# A nanobody against a DUF1877 family protein from Bacillales

The starting design was a nanobody whose three binding loops lay across strands, helices and loops of its target, a DUF1877 family protein from Bacillales. All structures and effects on binding were computed rather than measured.

Target: MGMLGQYVMVDEDTLERMMEMDGSELMNTLEKLIEGGSEYYDIDKLWEELHLALTGVSASEPIEGDPLSEAVVVVHVFEVEEEDGFFACTEQDELEDIIAAMQQVDFDQLKTDGVAEELRAALKVEFAGLLDFYGKALAGGKHVIFSVA

Starting nanobody, numbered sequentially: DVQLVESGGGLVQAGGSLRLSCAASGFTSRFDVMYWGRQAPGKGREWVSGILLGKGRIAYASSVKGRFTISRDNAKNTLYLQMNNLKPEDTALYYCARSRNLAALTSGSRYSHWGQGTQVTVSS

This is the structural model for those sequences.
């Protein structure tokens, strides 16, 4: 059973408070934000396969400074949980470079040898959905929290 | 480009003090970790001390705790390492580094941006 990934938009004040929280407080805060109508994107367990498709490396070995790796697992891990869960953040002013890199990807030209066509099609949908989500976050002046559990 | 320039190294007698500086040019984030590492002749790199820029969370290697103090000047984008009660085993090339990952606060990272280093030599 793969771990589930979720992206949530947060404003500056919320991000500052989250920096002081432990993992249980972080998860509770994210749940309340979503229930309160904050925009989010649920990538389910596909984030690991998307990272591999985009970068050629496992999501367990993310590539700091690579905008395609950072598109999936985001820029700043700031809390690590038991069983390999984590919380990470991409700040609003980091989104433009990530979006620009994503926009240069021709998903149909990616080397996805050995990947079933149905999975590849699902990854293409998630890539487009995530790119759209980042565009909205940038336009809204929002930071993005990525949580894996 | 991020550039890190260390200074303040030199020759000092055991028991003496030195203050190292690391000037950073380029953008840093409140999520960045800056840290000092060192490499003694013929040995691997050793993480020494780190600071999380935004909240100021600090960590030290057990070998330097109580003798070294890390600090920063946000206005000058400069990291410091005050080294007191120096010992011959503190002799090393000292470098500063920057990482975007919290894990580097206590262990460093292979993706860190590094400076060229400044030599500290502690004589008996």
């Amino acid at each position: 059973m793969g771990m589930l990934g979720q992206y949530v938009m947060v404003d500056e004040d919320t991000l500052e408070r989250m920096m002081e929280m432990d993992g249980s407080e972080l998860m509770n805060t994210l749940e309340k934000l979503i229930e309160g109508g904050s925009e989010y994107y649920d990538i389910d367990k596909l984030w690991e396969e998307l990272h591999l498709a985009l970068t050629g490396v496992s999501a367990s070995e993310p590539i700091e400074g690579d905008p395609l790796s950072e598109a999936v697992v985001v820029v700043h891990v700031f809390e690590v949980e038991e069983e390999d869960g984590f919380f990470a953040c991409t700040e609003q002013d980091e989104l433009e470079d990530i979006i620009a890199a994503m926009q240069q990807v021709d998903f149909d030209q990616l080397k996805t040898d050995g990947v079933a066509e149905e999975l590849r099609a699902a990854l293409k949908v998630e890539f487009a959905g995530l790119l759209d989500f980042y565009g909205k976050a940038l336009a809204g002046g929002k930071h993005v929290i990525f949580s894996v559990a | 480009d991020v550039q890190l320039v260390e200074s303040g190294g030199g020759l000092v007698q055991a028991g003496g003090s030195l203050r190292l500086s690391c000037a950073a040019s380029g953008f840093t984030s409140r999520f960045d970790v800056m840290y000092w590492g060192r490499q003694a002749p013929g040995k691997g790199r050793e993480w020494v001390s780190g600071i999380l820029l935004g909240k100021g969370r600090i960590a030290y290697a057990s070998s330097v705790k109580g003798r070294f103090t890390i600090s920063r000047d946000n206005a000058k984008n400069t990291l410091y390492l005050q080294m007191n009660n120096l010992k011959p085993e503190d002799t090393a090339l000292y470098y500063c580094a920057r990482s975007r990952n919290l894990a580097a606060l206590t262990s460093g990272s292979r993706y860190s941006h590094w400076g060229q280093g400044t030599q500290v030599t502690v004589s008996s």

In CDR1, F31 sat among target residues L15, M19, H76, F78, C89 and E91, while R30 paired with nearby glutamates. K55 of CDR2 reached target E20. In CDR3, R100 lay against target E64, V75 and H76, and L102 made a backbone-to-backbone hydrogen bond with target V77. Every replacement below was in the nanobody.

## Trial 1: R to N at position 100, N to L at 101

R100 had hydrogen-bonded to target E64 and H76 and formed a salt bridge with E94; N101 only grazed the target. The replacements were predicted to weaken binding. No reliable pose emerged, though losing a positive charge among glutamates may have contributed.

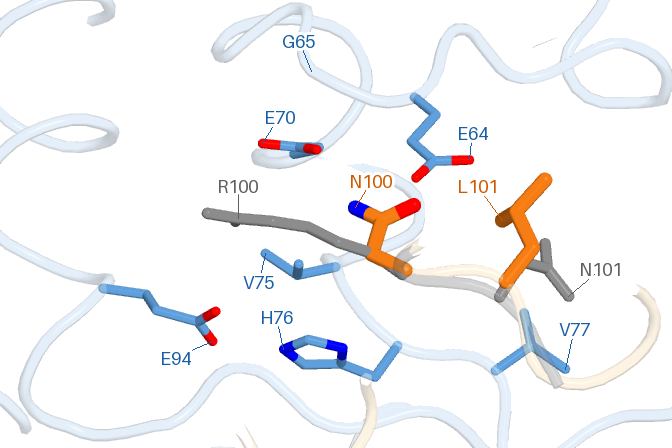
R to N at 100 and N to L at 101, overlaid on the earlier pose near target E64, H76 and E94, with old side chains gray, new ones orange and target residues blue. Here and below, any dashes link polar atoms that lie close in one sampled model; the text follows the consensus of the predictions, so the two can differ.

## Trial 2: S to N at position 29, N to F at 101, Y to F at 111

S29 had hydrogen-bonded to target E91, N101 had brushed target E64 and V77, and Y111 had rested on target I63 and E64. The predicted effect was negative. The variant could not be placed confidently, leaving the cause open.

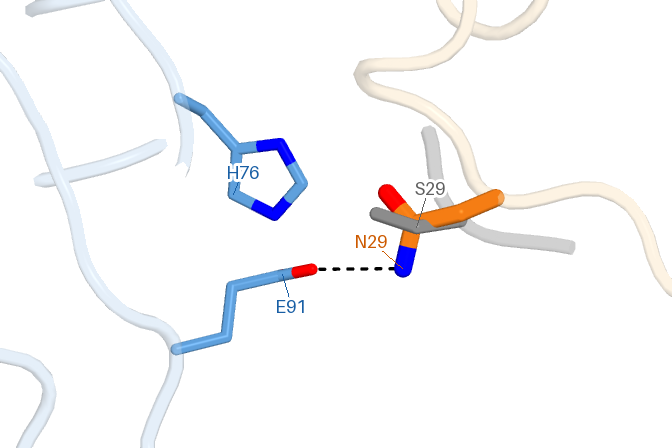
S to N at 29, beside target H76 and E91.

## Trial 3: F to R at position 31, R to Y at 100, R to N at 110

F31 and R100 had both lain against target H76, whereas R110 scarcely reached target E61. This was a poorer predicted binder than the start. Its pose was uncertain, but a charge at 31 plausibly suited the largely nonpolar patch there badly.

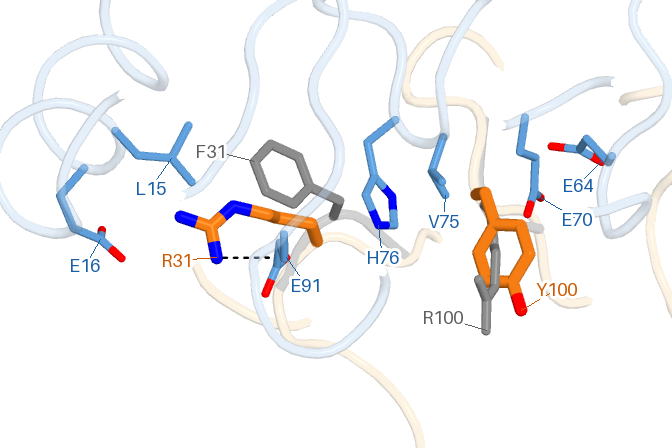
F to R at 31 and R to Y at 100, near target L15, E64 and H76.

## Trial 4: F to Y at position 31, L to I at 52, R to L at 110

F31 had occupied the patch around target M19 and F78, while L52 and R110 skimmed target M19 and E61, respectively. The modelled interaction got weaker. With no dependable pose, the cost of burying tyrosine's hydroxyl was only one possible explanation.

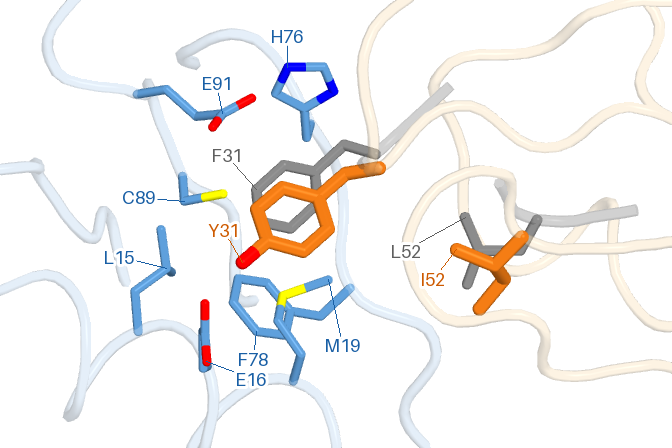
F to Y at 31 and L to I at 52, near target M19, F78 and C89.

## Trial 5: K to R at position 55, G to P at 108

K55 had leaned on target M19 and paired with E20; G108 had no steady partner. The pair of replacements was expected to reduce affinity. No pose was settled, but since charge was preserved, arginine's bulk or proline's rigidity may have mattered.

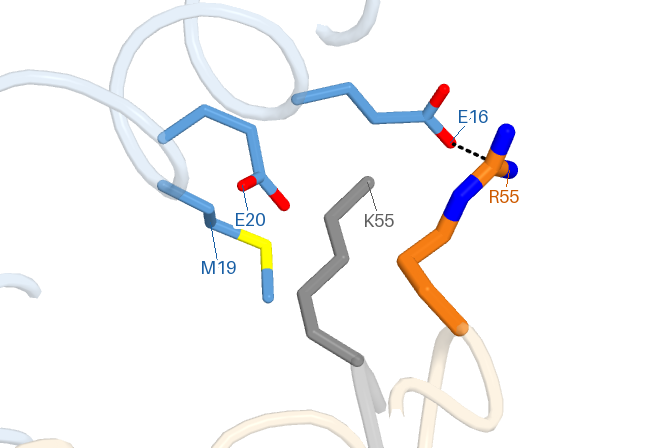
K to R at 55, beside target E16, M19 and E20.

## Trial 6: D to P at position 32, Y to F at 111

D32 had lightly touched target H76, and Y111 had lain against target I63 and E64. Predicted binding weakened, and the placement was unreliable. Proline might have distorted CDR1, although its effect could not be separated from the loss of tyrosine's hydroxyl.

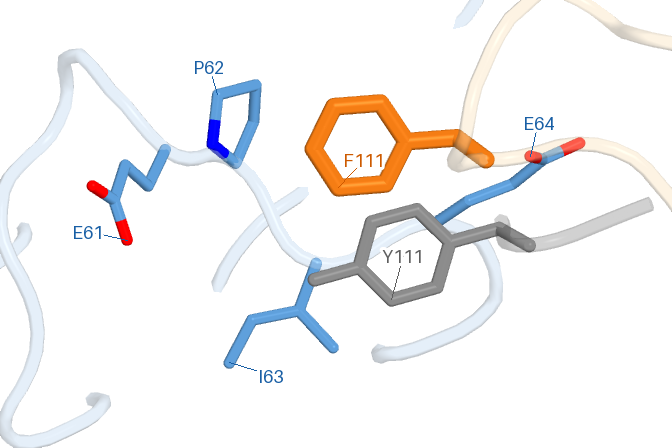
Y to F at 111, beside target I63 and E64.

## Trial 7: F to N at position 31, R to I at 57, N to M at 101

F31 had nestled against target M19 and F78, R57 had no lasting contact, and N101 had grazed target E64 and V77. The predicted effect was negative, so the start remained the best design so far. No clear pose formed; small, polar asparagine was probably a poor substitute for the ring.

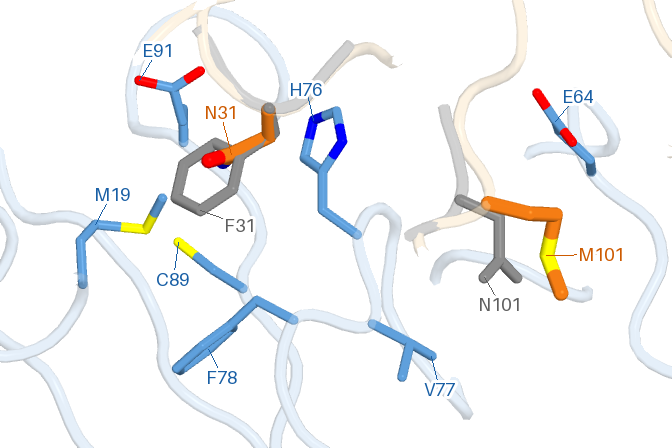
F to N at 31 and N to M at 101, overlaid on the earlier pose near target M19, V77 and F78.

## Trial 8: F to L at position 31, K to G at 55, L to A at 102

F31 had filled the nonpolar patch, K55 had paired with target E20, and L102 had pressed against target V77 and F78. Together the replacements were predicted to strengthen binding, and all were carried forward.

L31 kept the ring's target partners except L15. A102 retained the backbone bond to target V77 and contact with F78, while G55 gave up the salt bridge. Elsewhere, R30 gained contact with target M19, D32 a hydrogen bond to target H76, and R100 a salt bridge with target E64; Y111 lost its packing. Smaller side chains may have let the loops settle better, but none could be credited alone.

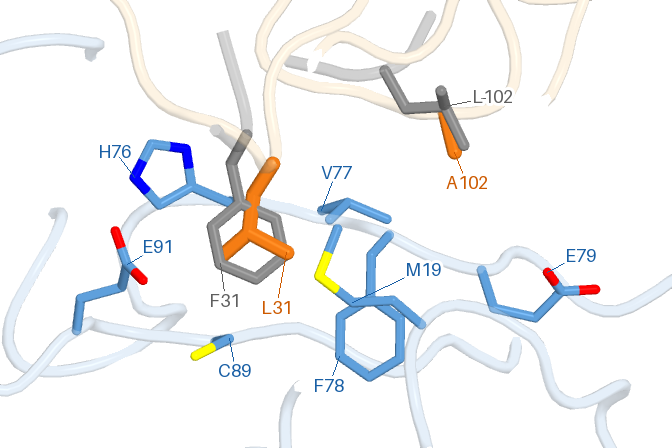
F to L at 31 and L to A at 102, near target M19, V77 and F78.

## Trial 9: T to I at position 28, A to T at 102

T28 had no stable contact, whereas A102 had held the target strand at V77 and F78. The modelled interaction got much weaker. No trustworthy pose remained, perhaps because branched threonine crowded the backbone pairing.

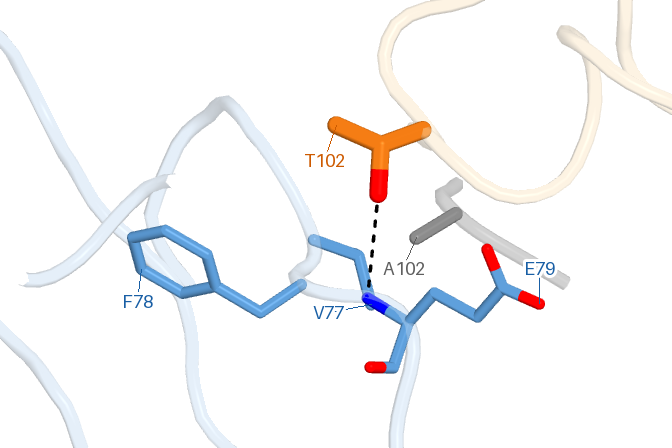
A to T at 102, beside target V77, F78 and E79.

## Trial 10: S to M at position 29, R to K at 30 and 98

S29 had hydrogen-bonded to target E91. R30 had formed salt bridges with target E12, E16 and E91, and R98 with target E64. The replacements were expected to reduce affinity greatly. The pose was unresolved, but lysine may have been unable to reproduce arginine's broader hydrogen bonding, and methionine lacked serine's hydroxyl.

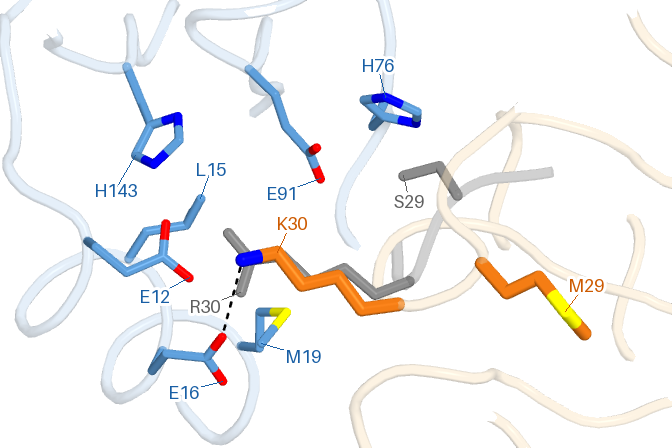
R to K at 30 and S to M at 29, near target E12, E16 and E91.

## Trial 11: R to Y at position 30, L to I at 52, H to Q at 113

R30 had engaged the target's glutamate cluster, while L52 and H113 just reached target M19 and E64, respectively. The result was a far poorer predicted binder. It lacked a credible pose, with the lost charge at 30 a likely contributor.

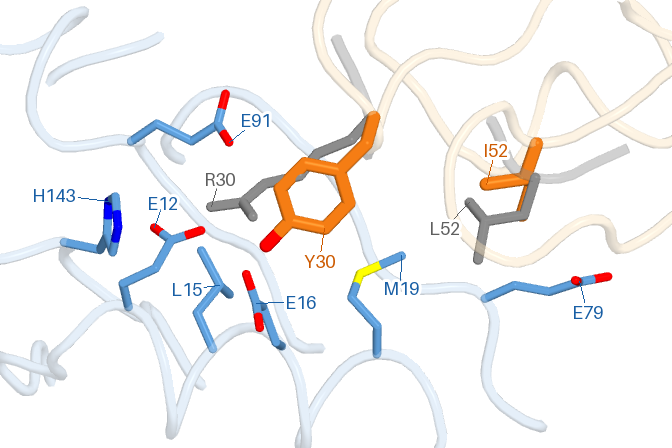
R to Y at 30 and L to I at 52, near target E12, E16 and M19.

## Trial 12: F to K at position 27, Y to N at 111

Neither aromatic residue had a steady target contact in the best design so far. The predicted effect was positive, and both replacements were kept. K27 brushed target E94 and N111 brushed target E64. Such faint contacts hardly explained the gain, though added positive charge may have suited the acidic surface.

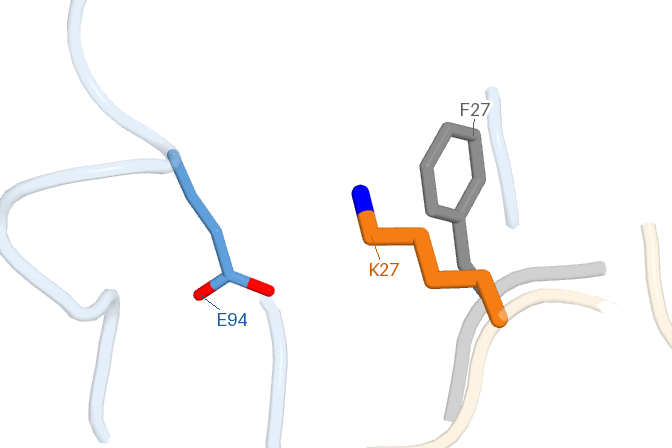
F to K at 27, near target E94.

## Trial 13: L to R at position 31, G to R at 55

L31 had sat against target M19, H76, F78, C89 and E91; G55 scarcely met target E20. Predicted binding weakened sharply. R31 formed salt bridges with target E12, E16 and E91 but left F78 and C89, and R55 made only glancing contacts. Nanobody R30 lost target M19 and E91, suggesting that the neighbouring arginines competed for one site.

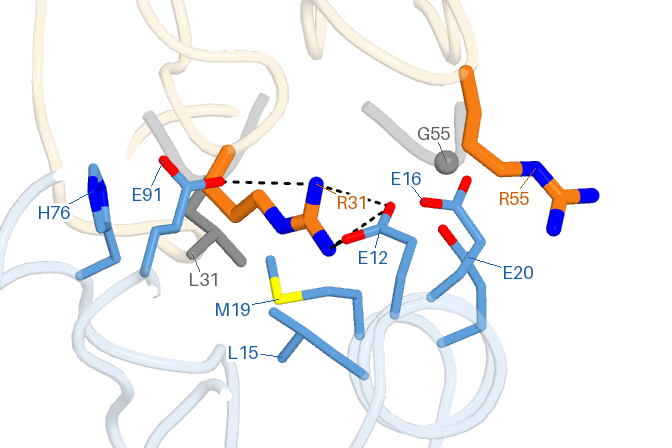
L to R at 31 and G to R at 55, near target E16, E20 and E91.

## Trial 14: S to Q at position 29, A to W at 103

S29 had hydrogen-bonded to target E91, and A103 had rested on target V80. The predicted effect was strongly negative. Q29 lay against target H76 and E94 instead, W103 covered target V77 and V80, and D32 lost its bond to target H76. The added bulk apparently did not repay the lost hydrogen bonds.

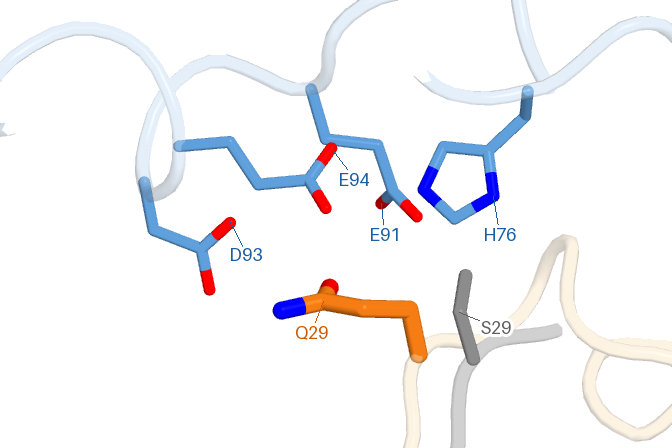
S to Q at 29, near target H76, E91 and E94.

## Trial 15: T to I at position 28, S to N at 109

Neither T28 nor S109 had touched the target consistently. The replacements were expected to enhance affinity and were carried forward. The new residues also lacked steady partners, so contacts did not explain the gain. Tolerance of I28 here pointed to T102 as the likelier liability in trial 9.

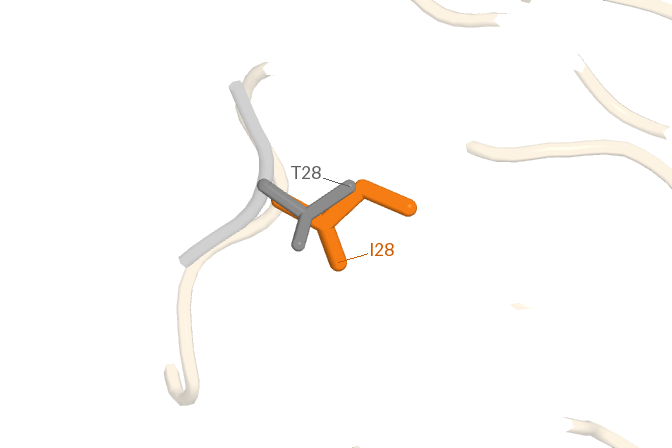
T to I at 28, with no target residue close enough to draw.

## Trial 16: R to P at position 30, L to T at 52

R30 had bridged target E12, E16 and E91 and lain on M19, which nanobody L52 only grazed. The modelled interaction became far weaker, with no reliable pose. Proline could not supply those salt bridges and may also have bent CDR1.

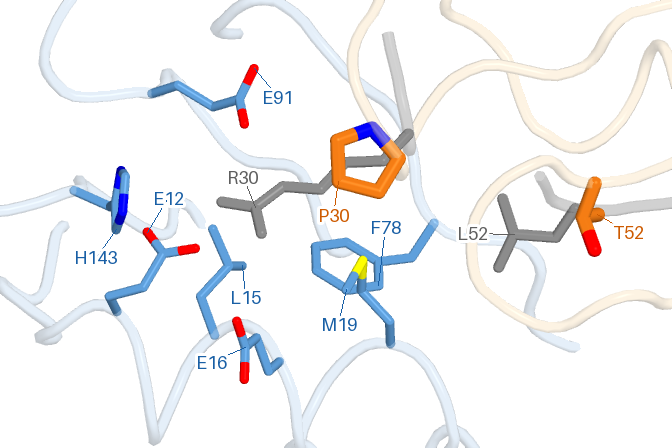
R to P at 30 and L to T at 52, near target E16, M19 and E91.

## Trial 17: R to K at position 30, R to H at 57, A to M at 103

R30 had held the glutamate cluster, and A103 now only skimmed target V80. R57 had come to pair with target E79 and hydrogen-bond to the backbone of F78. This variant was a poorer predicted binder.

K30 kept target E12 and E16 but lost E91. H57 bonded to the backbone of target M19 instead of its former partners, and M103 added no contact. The missing salt bridges plausibly explained the decline.

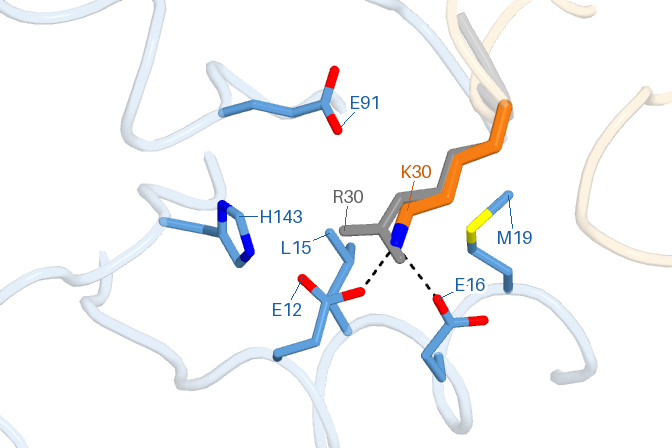
R to K at 30, near target E12, E16 and E91.

## The best design and what the target wants

The best design combined the replacements from trials 8, 12 and 15. It was a far better predicted binder than the start, with an interface modelled at moderate confidence.

Final nanobody: DVQLVESGGGLVQAGGSLRLSCAASGKISRLDVMYWGRQAPGKGREWVSGILLGGGRIAYASSVKGRFTISRDNAKNTLYLQMNNLKPEDTALYYCARSRNAAALTSGNRNSHWGQGTQVTVSS

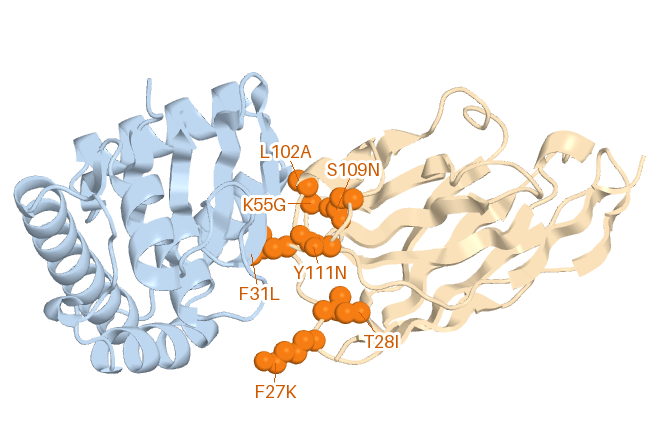
The final complex, with the target pale blue, the nanobody pale orange and side chains that differ from the start as orange spheres.

The predictions favored compact nonpolar contacts surrounded by arginines. In CDR1, that meant leucine at 31 against target M19, F78 and C89, arginine at 30 for target E12, E16 and E91, and short hydrogen-bonding residues, S29 and D32, for target E91 and H76. In CDR3, the backbones of R100 and a small A102 paired with target V77. Nanobody R57 met target E79, R98 met target E64, and R100 met target E64 and E70.

Predicted binding was poorer in variants with polar or charged residues at 31, larger residues at 29, threonine at 102, or substitutes for the interface arginines, even lysine. Because replacements always came in groups, these preferences remained inferences about the individual positions.